# Tuning a minibinder against a Myb/SANT-like domain

The surface covered by this minibinder joins a loop bearing hydrophobic side chains to a helical face rich in lysine and arginine. It belongs to a Myb/SANT-like domain-containing protein from the Solanoideae, and the sequence shown may be just one domain of that protein.

Target sequence: MTRKAKEFTSRDLNVQENSVCVWTNTMDDTLVDAYCHEDALGHRVGGIFTTHAMDNILKELQFKFPDKVINKEKIHNQMKIIKRQFTKYYDTFHQSGMSGFAWDPITHKWDAEPEVWDQLIQAKPQAAELKNKSFRNYEKLVMLYGNDRATEKHVETGSDMLKRECS

Starting binder, 63 residues: SPTFAELLANPRYRKLYEEHEDGFKDFLDEQAEAAGLEEAGEPTEEDRVAFLRRLIRAKRAAQ

Predicted structure:
Amino acid sequence: MTRKAKEFTSRDLNVQENSVCVWTNTMDDTLVDAYCHEDALGHRVGGIFTTHAMDNILKELQFKFPDKVINKEKIHNQMKIIKRQFTKYYDTFHQSGMSGFAWDPITHKWDAEPEVWDQLIQAKPQAAELKNKSFRNYEKLVMLYGNDRATEKHVETGSDMLKRECS
Amino acid sequence: SPTFAELLANPRYRKLYEEHEDGFKDFLDEQAEAAGLEEAGEPTEEDRVAFLRRLIRAKRAAQ
């Protein structure tokens, strides 16, 4: 048995393990882009998208993926999965008292000196798998949900101030 | 504290709720995540009141 071939696809497996099994990366990209588009149009109040926005998102997904069975329930479920994955990745790098990580917008990865990585991994061994790992649509998901993490601050102290908020 | 039916007696609140009805599932999932639950339970009246109050508060803050 060769486990090395499996490990080269493990970041794809991580995405697959946390998503609805009928959704591809292209479908996820389209979904995130559609949410961002409706947000930019102002079809969102208190973080909640309008029914009109959800109608538009559904129509676009059905048009672009006509061989898929897509409805609003599946859209909500898939976005829940994406948001959960995003929150886990985001929180790893936005802990109180941890510094020295910088987001690279070209490579779409968090980067730091080896000593900073060693300290994080010593405190959280599972963070080792995030070294050199990008997160798909990260910056768009920060735009959609970054403020939500800031408003749940009973577990995070200064992350709202450190987050790159749009002015 | 008012019930959901009492809040919906206001036509402006009813319209605001109807305009966002599809977002209620996302709201429930968000509340479950904040509580550390794997899944949202069955919706309660308190959930519907909290959802509508969030919309009302956000609308007032915008104007």

All structures and outcomes here are computed by a structural model, plausible but never measured.

At the start, the binder's second helix runs from the target's loop, around Val45, Ile48 and Thr51, past His76 toward Lys80 and Arg84. Its third helix also rests against that loop. Every substitution is made in the binder, and each mutant is compared with the reference, the best design up to that point.

## Asparagine in place of Glu19, proline in place of Glu30

This mutant ranks far worse than the starting design. Asn19 keeps the backbone-to-backbone hydrogen bond with the target's Thr51 but loses another bond to that residue. Pro30 removes a negative charge near the target's Asp148, yet only grazes Lys83 and Glu152, and the binder's Asp26 stops packing on the target's His76. Proline lacks a backbone NH and may distort the second helix here, though neither substitution is tested alone.

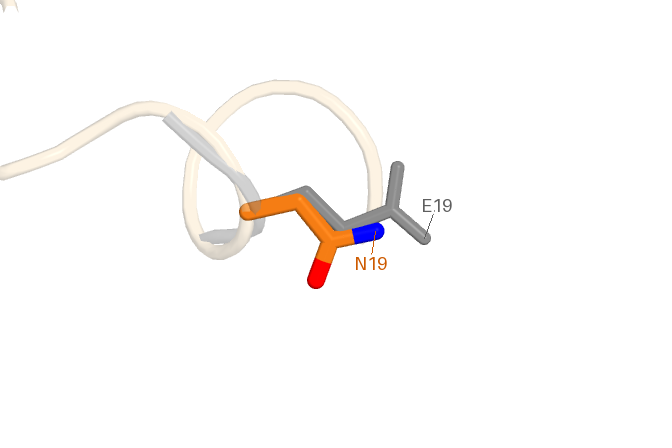
Asparagine in place of Glu19, with the old side chain gray and the new one orange; target residues, blue in these close-ups, are too distant to appear here. Here and below, any dashes link polar atoms that lie close in one sampled model; the text goes by what most predictions agree on, which may be fewer bonds.

## Phenylalanine in place of His20, proline in place of Lys25, aspartate in place of Glu30

The calculation favors this mutant, and it becomes the reference. Phe20 keeps histidine's contacts with the target's Val45, Ile48 and Thr50 and adds Phe49, as suits a more hydrophobic ring. Pro25 still packs on the target's His76, giving up a hydrogen bond to Asn77 but removing a positive charge near Lys80. Asp30 trades a like-charge encounter with the target's Asp148 for a salt bridge to Lys83.

The pose shifts too: the binder's Asp26 gains a hydrogen bond to the target's Tyr35, and its Arg54 packs on the target's Ile48. Any of the substitutions could contribute to the gain.

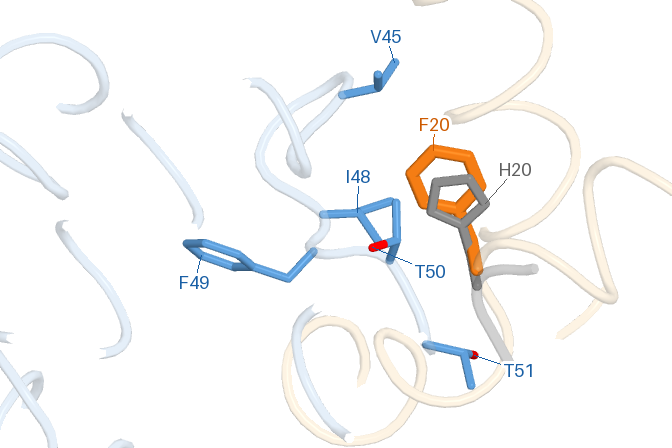
Phenylalanine in place of His20, with target residues Val45, Ile48, Phe49, Thr50 and Thr51.

## Leucine in place of Pro25, arginine in place of Lys59

Predicted affinity is lower, so the reference stands. Proline's compact ring rests on the target's His76, whereas leucine finds no lasting contact. In the third helix, Arg59 only brushes the target's Val45, against which lysine packs. The bond from the binder's Asp26 to the target's Tyr35 also disappears. Both larger side chains seem to fit less closely.

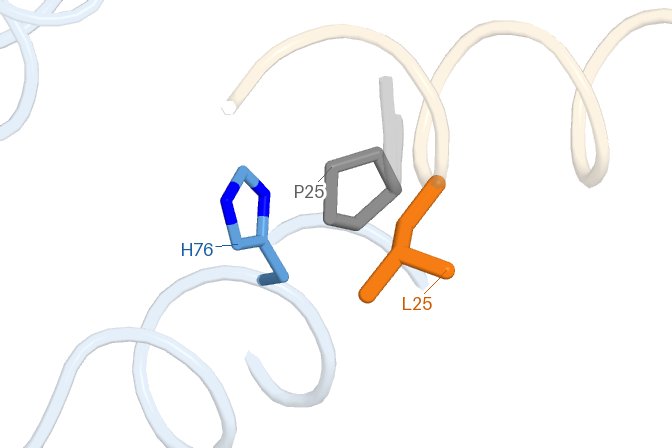
Leucine in place of Pro25, with the target's His76.

## Tryptophan in place of Asp26, serine in place of Glu39, tryptophan in place of Lys59

The calculation strongly disfavors this combination. Trp26 packs on the target's His76 but loses aspartate's hydrogen bonds to His76 and Tyr35. Ser39, short and neutral, gives up the salt bridge from the binder's loop to the target's Lys80, while Trp59 hardly reaches the target's Val45. The added bulk apparently cannot repay the lost polar interactions.

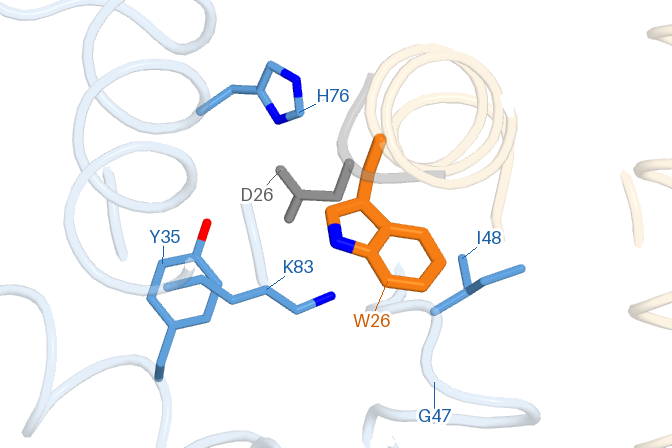
Tryptophan in place of Asp26, with target residues Tyr35, Gly47, Ile48, His76 and Lys83.

## Isoleucine in place of Phe20, leucine in place of Asp29

This mutant ranks far below the reference. Ile20 touches the same target residues as phenylalanine, and Leu29 still packs on the target's Lys80, so their own contacts do not explain the drop. Elsewhere, the binder's Leu55 gains the target's Val45, but its Asp26, Glu39 and Arg54 lose their respective contacts with Tyr35, Lys80 and Ile48. A branched side chain may seat the binder differently from a flat ring, and leucine may be poorly suited to a lysine neighbor.

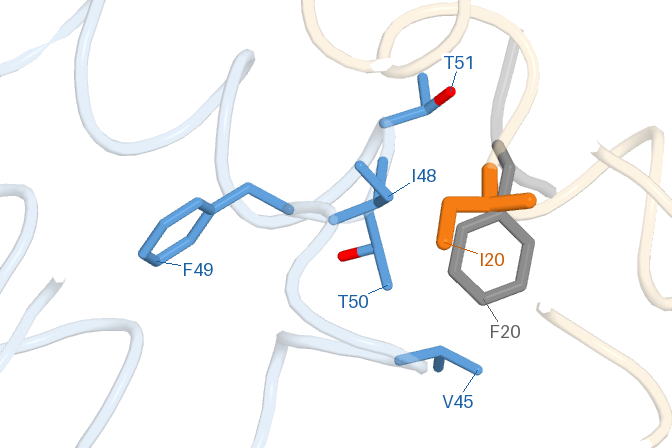
Isoleucine in place of Phe20, with target residues Val45, Ile48, Phe49, Thr50 and Thr51.

## Tyrosine in place of Phe20, lysine in place of Glu21, phenylalanine in place of Leu55

Predicted affinity is much lower. Tyr20 keeps the target's Val45 and Thr50 but loses Ile48 and Phe49. Lys21 retains its backbone hydrogen bond to the target's Thr51, and Phe55 adds Val45 to its contact with Ile48. The pose shifts, bringing new polar contacts with the target's Thr51 and Lys83, but the binder's Phe51 and Arg54 leave Ile48 and its Asp26 leaves Tyr35. The extra hydroxyl, the larger residue at 55, or both may crowd the target's loop.

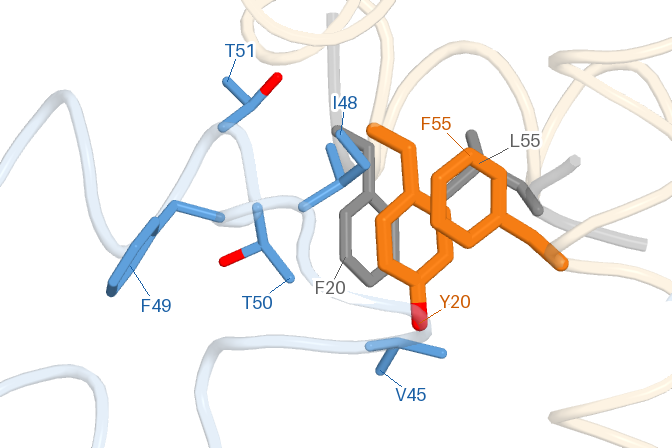
Tyrosine in place of Phe20 and phenylalanine in place of Leu55, with target residues Val45, Ile48, Phe49, Thr50 and Thr51.

## Asparagine in place of Asp22, leucine in place of Ala58

The pair ranks far worse. Asn22 preserves aspartate's packing and backbone bonds and removes a like charge near the target's Asp55, but the salt bridge to the target's Lys72 becomes an ordinary hydrogen bond. Leu58 lies on the target's Gly46 instead of Val45. The binder gains backbone bonds to the target's Thr51 yet loses its bond to Tyr35, and its Phe51 and Leu55 come off Ile48. Leucine may be propping the third helix away, and the lost charge may matter too.

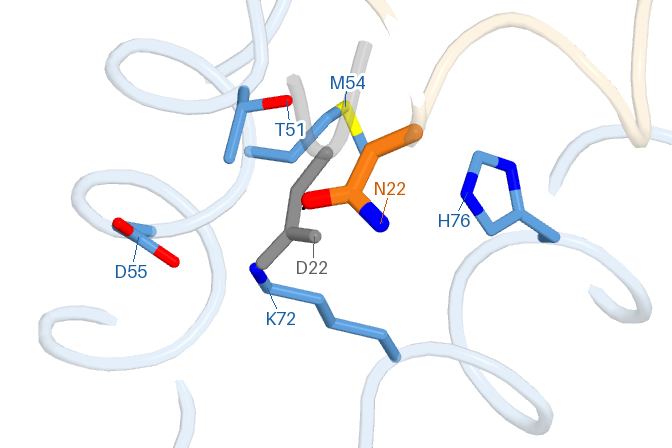
Asparagine in place of Asp22, with target residues Thr51, Met54, Asp55, Lys72 and His76.

## Histidine in place of Pro25, serine in place of Glu33, lysine in place of Leu55

This mutant is heavily disfavored by the calculation, which cannot place it reliably on the target. In the reference, the replaced residues respectively pack on the target's His76, form a salt bridge with Arg84 and pack on Ile48. Putting a charged lysine against hydrophobic Ile48 is a plausible problem, but there are no trustworthy new contacts to check.

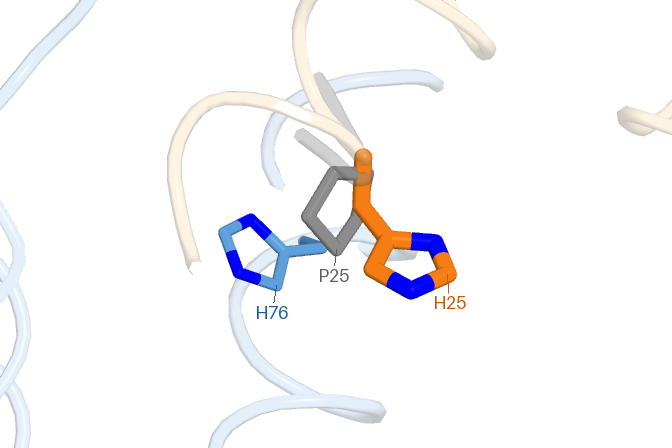
Histidine in place of Pro25, laid onto the reference pose, with the target's His76.

## Glutamine in place of Glu38, threonine in place of Ala58

The mutant ranks worse. Gln38, in the binder's loop, keeps the hydrogen bond to the target's Arg84, which uses the binder's backbone. Thr58 still packs on the target's Val45, but the neighboring Lys59 no longer does, and the binder's Asp26 loses the target's Tyr35. A branched residue at 58 may be a tight fit, or the lost charge may weaken attraction to the basic face.

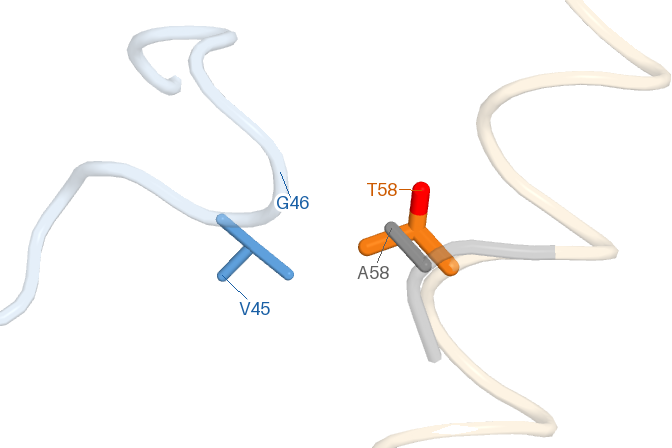
Threonine in place of Ala58, with the target's Val45 and Gly46.

## Histidine in place of Phe20, tyrosine in place of Pro25

Here predicted affinity falls steeply. His20 loses the target's Phe49, and Tyr25 leaves His76 without finding a stable partner. Other binder residues gain packing on the target's loop, but the binder's Glu21 loses its bond to the target's Thr51, and its Asp22 stops packing on Met54 and Lys72. Together, the substitutions seem to loosen this end of the second helix.

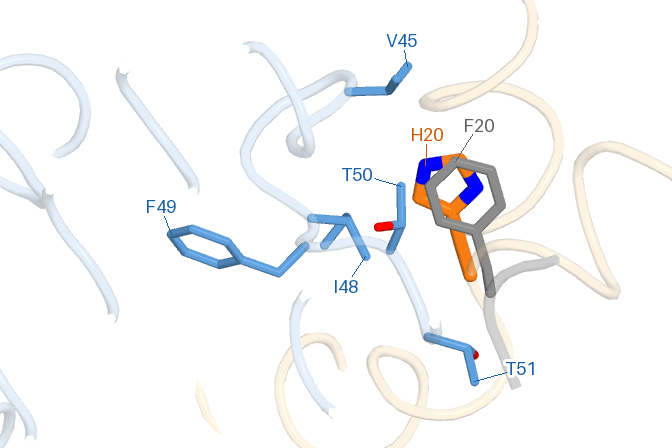
Histidine in place of Phe20, with target residues Val45, Ile48, Phe49, Thr50 and Thr51.

## Aspartate in place of both Glu19 and Glu33

The ranking is essentially unchanged, and the reference is kept. Asp19 makes the same backbone bond with the target's Thr51. Asp33 retains the salt bridge to the target's Arg84 and also packs against it. Shortening these side chains preserves their charges and main interactions, which probably explains the tie.

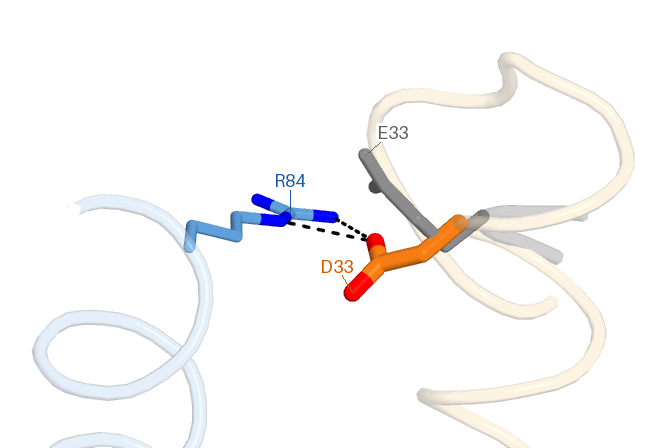
Aspartate in place of Glu33, with the target's Arg84.

## Serine in place of Pro25, glutamate in place of Asp30, methionine in place of Glu33

This mutant ranks about level with the reference and does not replace it. Ser25 only skims the target's His76, and Glu30 exchanges the Lys83 salt bridge for a like charge near Asp148. Met33 gives up its position's salt bridge but packs on the target's Lys83, Arg84 and Thr87. The binder's Asp29 and Leu37 gain polar contacts with Arg84, while its Asp26 loses Tyr35 and its Arg54 loses Ile48. Gains and losses appear to cancel, suggesting that position 33 need not be charged.

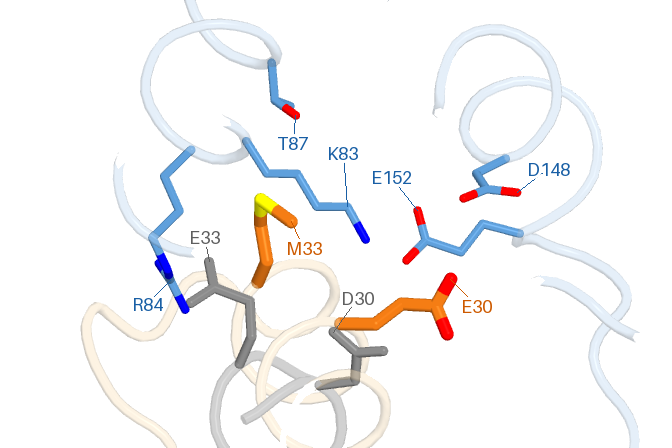
Methionine in place of Glu33 and glutamate in place of Asp30, with target residues Lys83, Arg84, Thr87, Asp148 and Glu152.

## Isoleucine in place of Asp26, glutamine in place of Asp29, serine in place of Arg54

The calculation ranks this mutant far worse and finds no dependable pose. Isoleucine cannot make Asp26's side-chain hydrogen bonds to the target's Tyr35 and His76. Glutamine removes a negative charge beside the target's Lys80, and serine probably lacks the reach that lets Arg54 bond to the target's Gly46 backbone and pack on Ile48. Which loss matters most is unresolved.

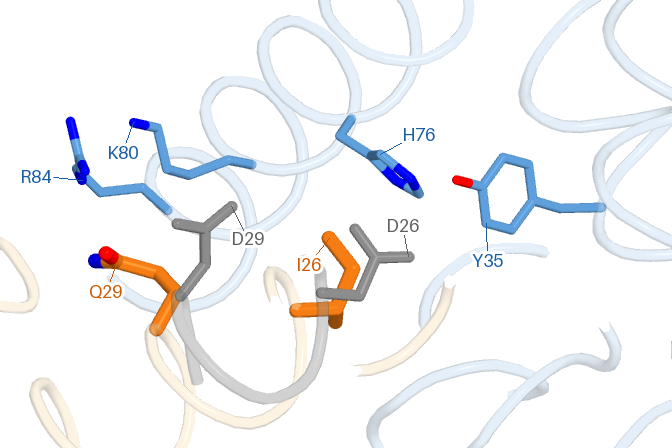
Isoleucine in place of Asp26 and glutamine in place of Asp29, with target residues Tyr35, His76, Lys80 and Arg84.

## Asparagine in place of Asp29, threonine in place of Glu33

Predicted affinity is higher, and this mutant becomes the reference. Asn29 packs on the target's Lys80, as aspartate does. Thr33 replaces the salt bridge to the target's Arg84 with a hydrogen bond and packing, while the backbone of the binder's Leu37 gains a bond to the same arginine. Neutral polar residues may let Arg84 settle closer and ease repulsion along an acidic helix, though the credit belongs to the pair.

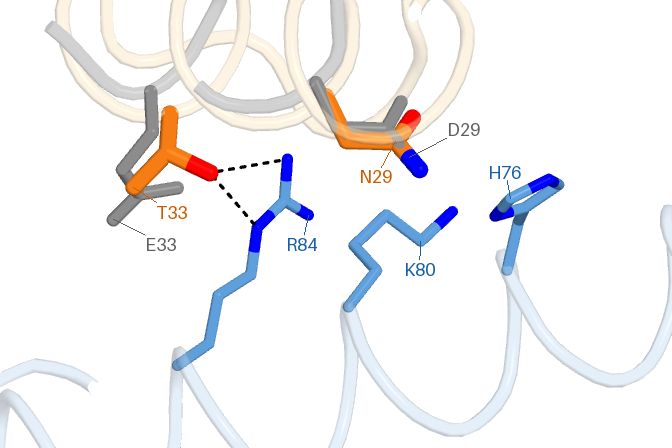
Asparagine in place of Asp29 and threonine in place of Glu33, with target residues His76, Lys80 and Arg84.

## Methionine in place of Leu55, tryptophan in place of Ala58

These substitutions are strongly disfavored by the calculation. Met55 still packs on the target's Ile48, but Trp58, like leucine earlier, sits on Gly46 instead of Val45. Despite an added backbone bond to the target's Thr51, the binder's Phe20, Thr33 and Lys59 lose their packing on Phe49, Arg84 and Val45, respectively. Bulk at 58 may disturb the fit across the interface.

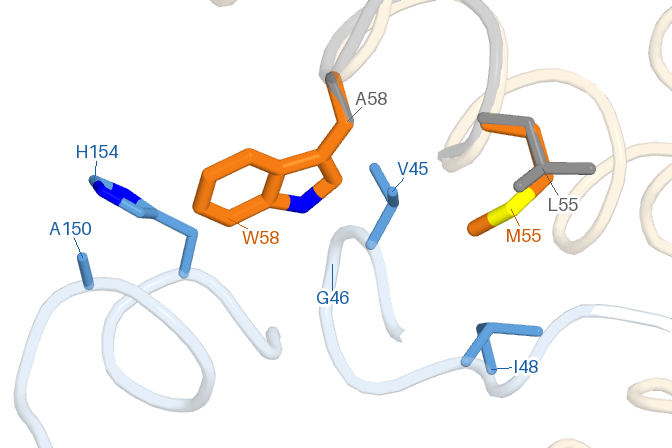
Tryptophan in place of Ala58 and methionine in place of Leu55, the old binder laid onto the new pose, with target residues Val45, Gly46, Ile48, Ala150 and His154.

## Histidine in place of Phe20, aspartate in place of Asn29, glutamate in place of Leu37

The mutant ranks worse than the reference. His20 again misses the target's Phe49, while Asp29 keeps the packing on Lys80. Glu37 loses the backbone bond to the target's Arg84 and scarcely touches it, despite their opposite charges. The binder's Leu55 picks up the target's Val45, but its Thr33 stops packing on Arg84. Both ends of the interface appear to fit less well.

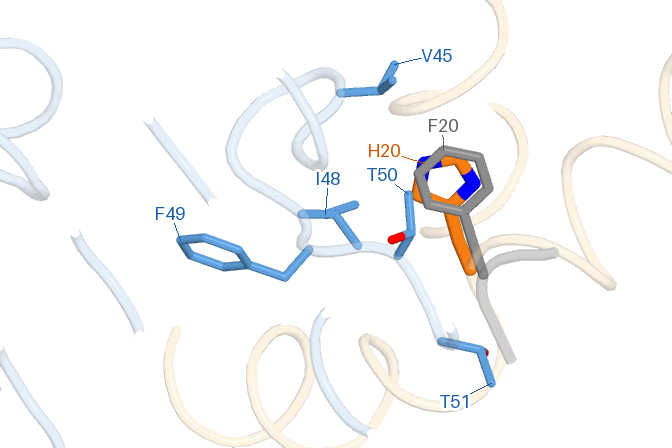
Histidine in place of Phe20, with target residues Val45, Ile48, Phe49, Thr50 and Thr51.

## The resulting design

The best design carries Phe20, Pro25 and Asp30, together with the later Asn29 and Thr33. It ranks better than the start, and its interface is predicted with confidence.

Final sequence: SPTFAELLANPRYRKLYEEFEDGFPDFLNDQATAAGLEEAGEPTEEDRVAFLRRLIRAKRAAQ

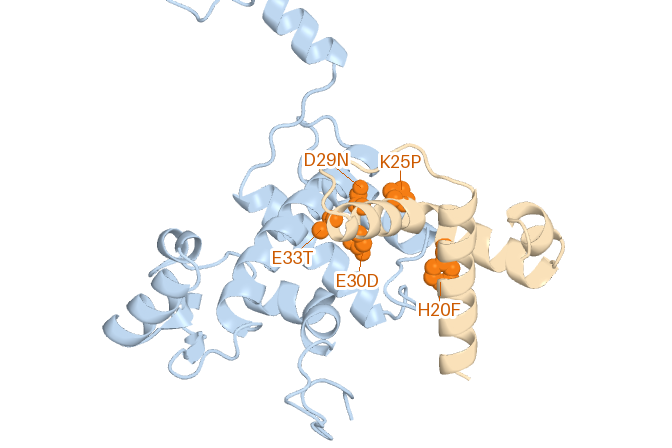
The final complex, with the target pale blue, the binder pale orange and the side chains that differ from the start as orange spheres.

## What this target wants from a binder

At the target's loop, the predictions favor phenylalanine at binder position 20, covering Val45, Ile48, Phe49 and Thr50. The binder's Phe51, Arg54 and Leu55 gather on Ile48, while its Ala58 and Lys59 meet Val45. Every mutant that replaces Phe20 or Leu55, or enlarges Ala58, ranks worse, although each also carries other substitutions.

In the middle, the predictions favor keeping the backbone bonds from binder positions 19, 21 and 22 to the target's Thr51. They also favor aspartate at 22 for the target's Lys72, aspartate at 26 for Tyr35 and His76, and a compact residue at 25 beside His76.

Along the basic face, the favored binder pairs Asp30 with the target's Lys83 and Glu39 with Lys80. It uses small neutral polar residues at 29 and 33, and the backbone at 37 and 38 holds the target's Arg84. The calculation argues against proline at 30, bulk at 25 or 58, hydrophobic replacements at 26, and adding negative charge merely because a basic residue is nearby.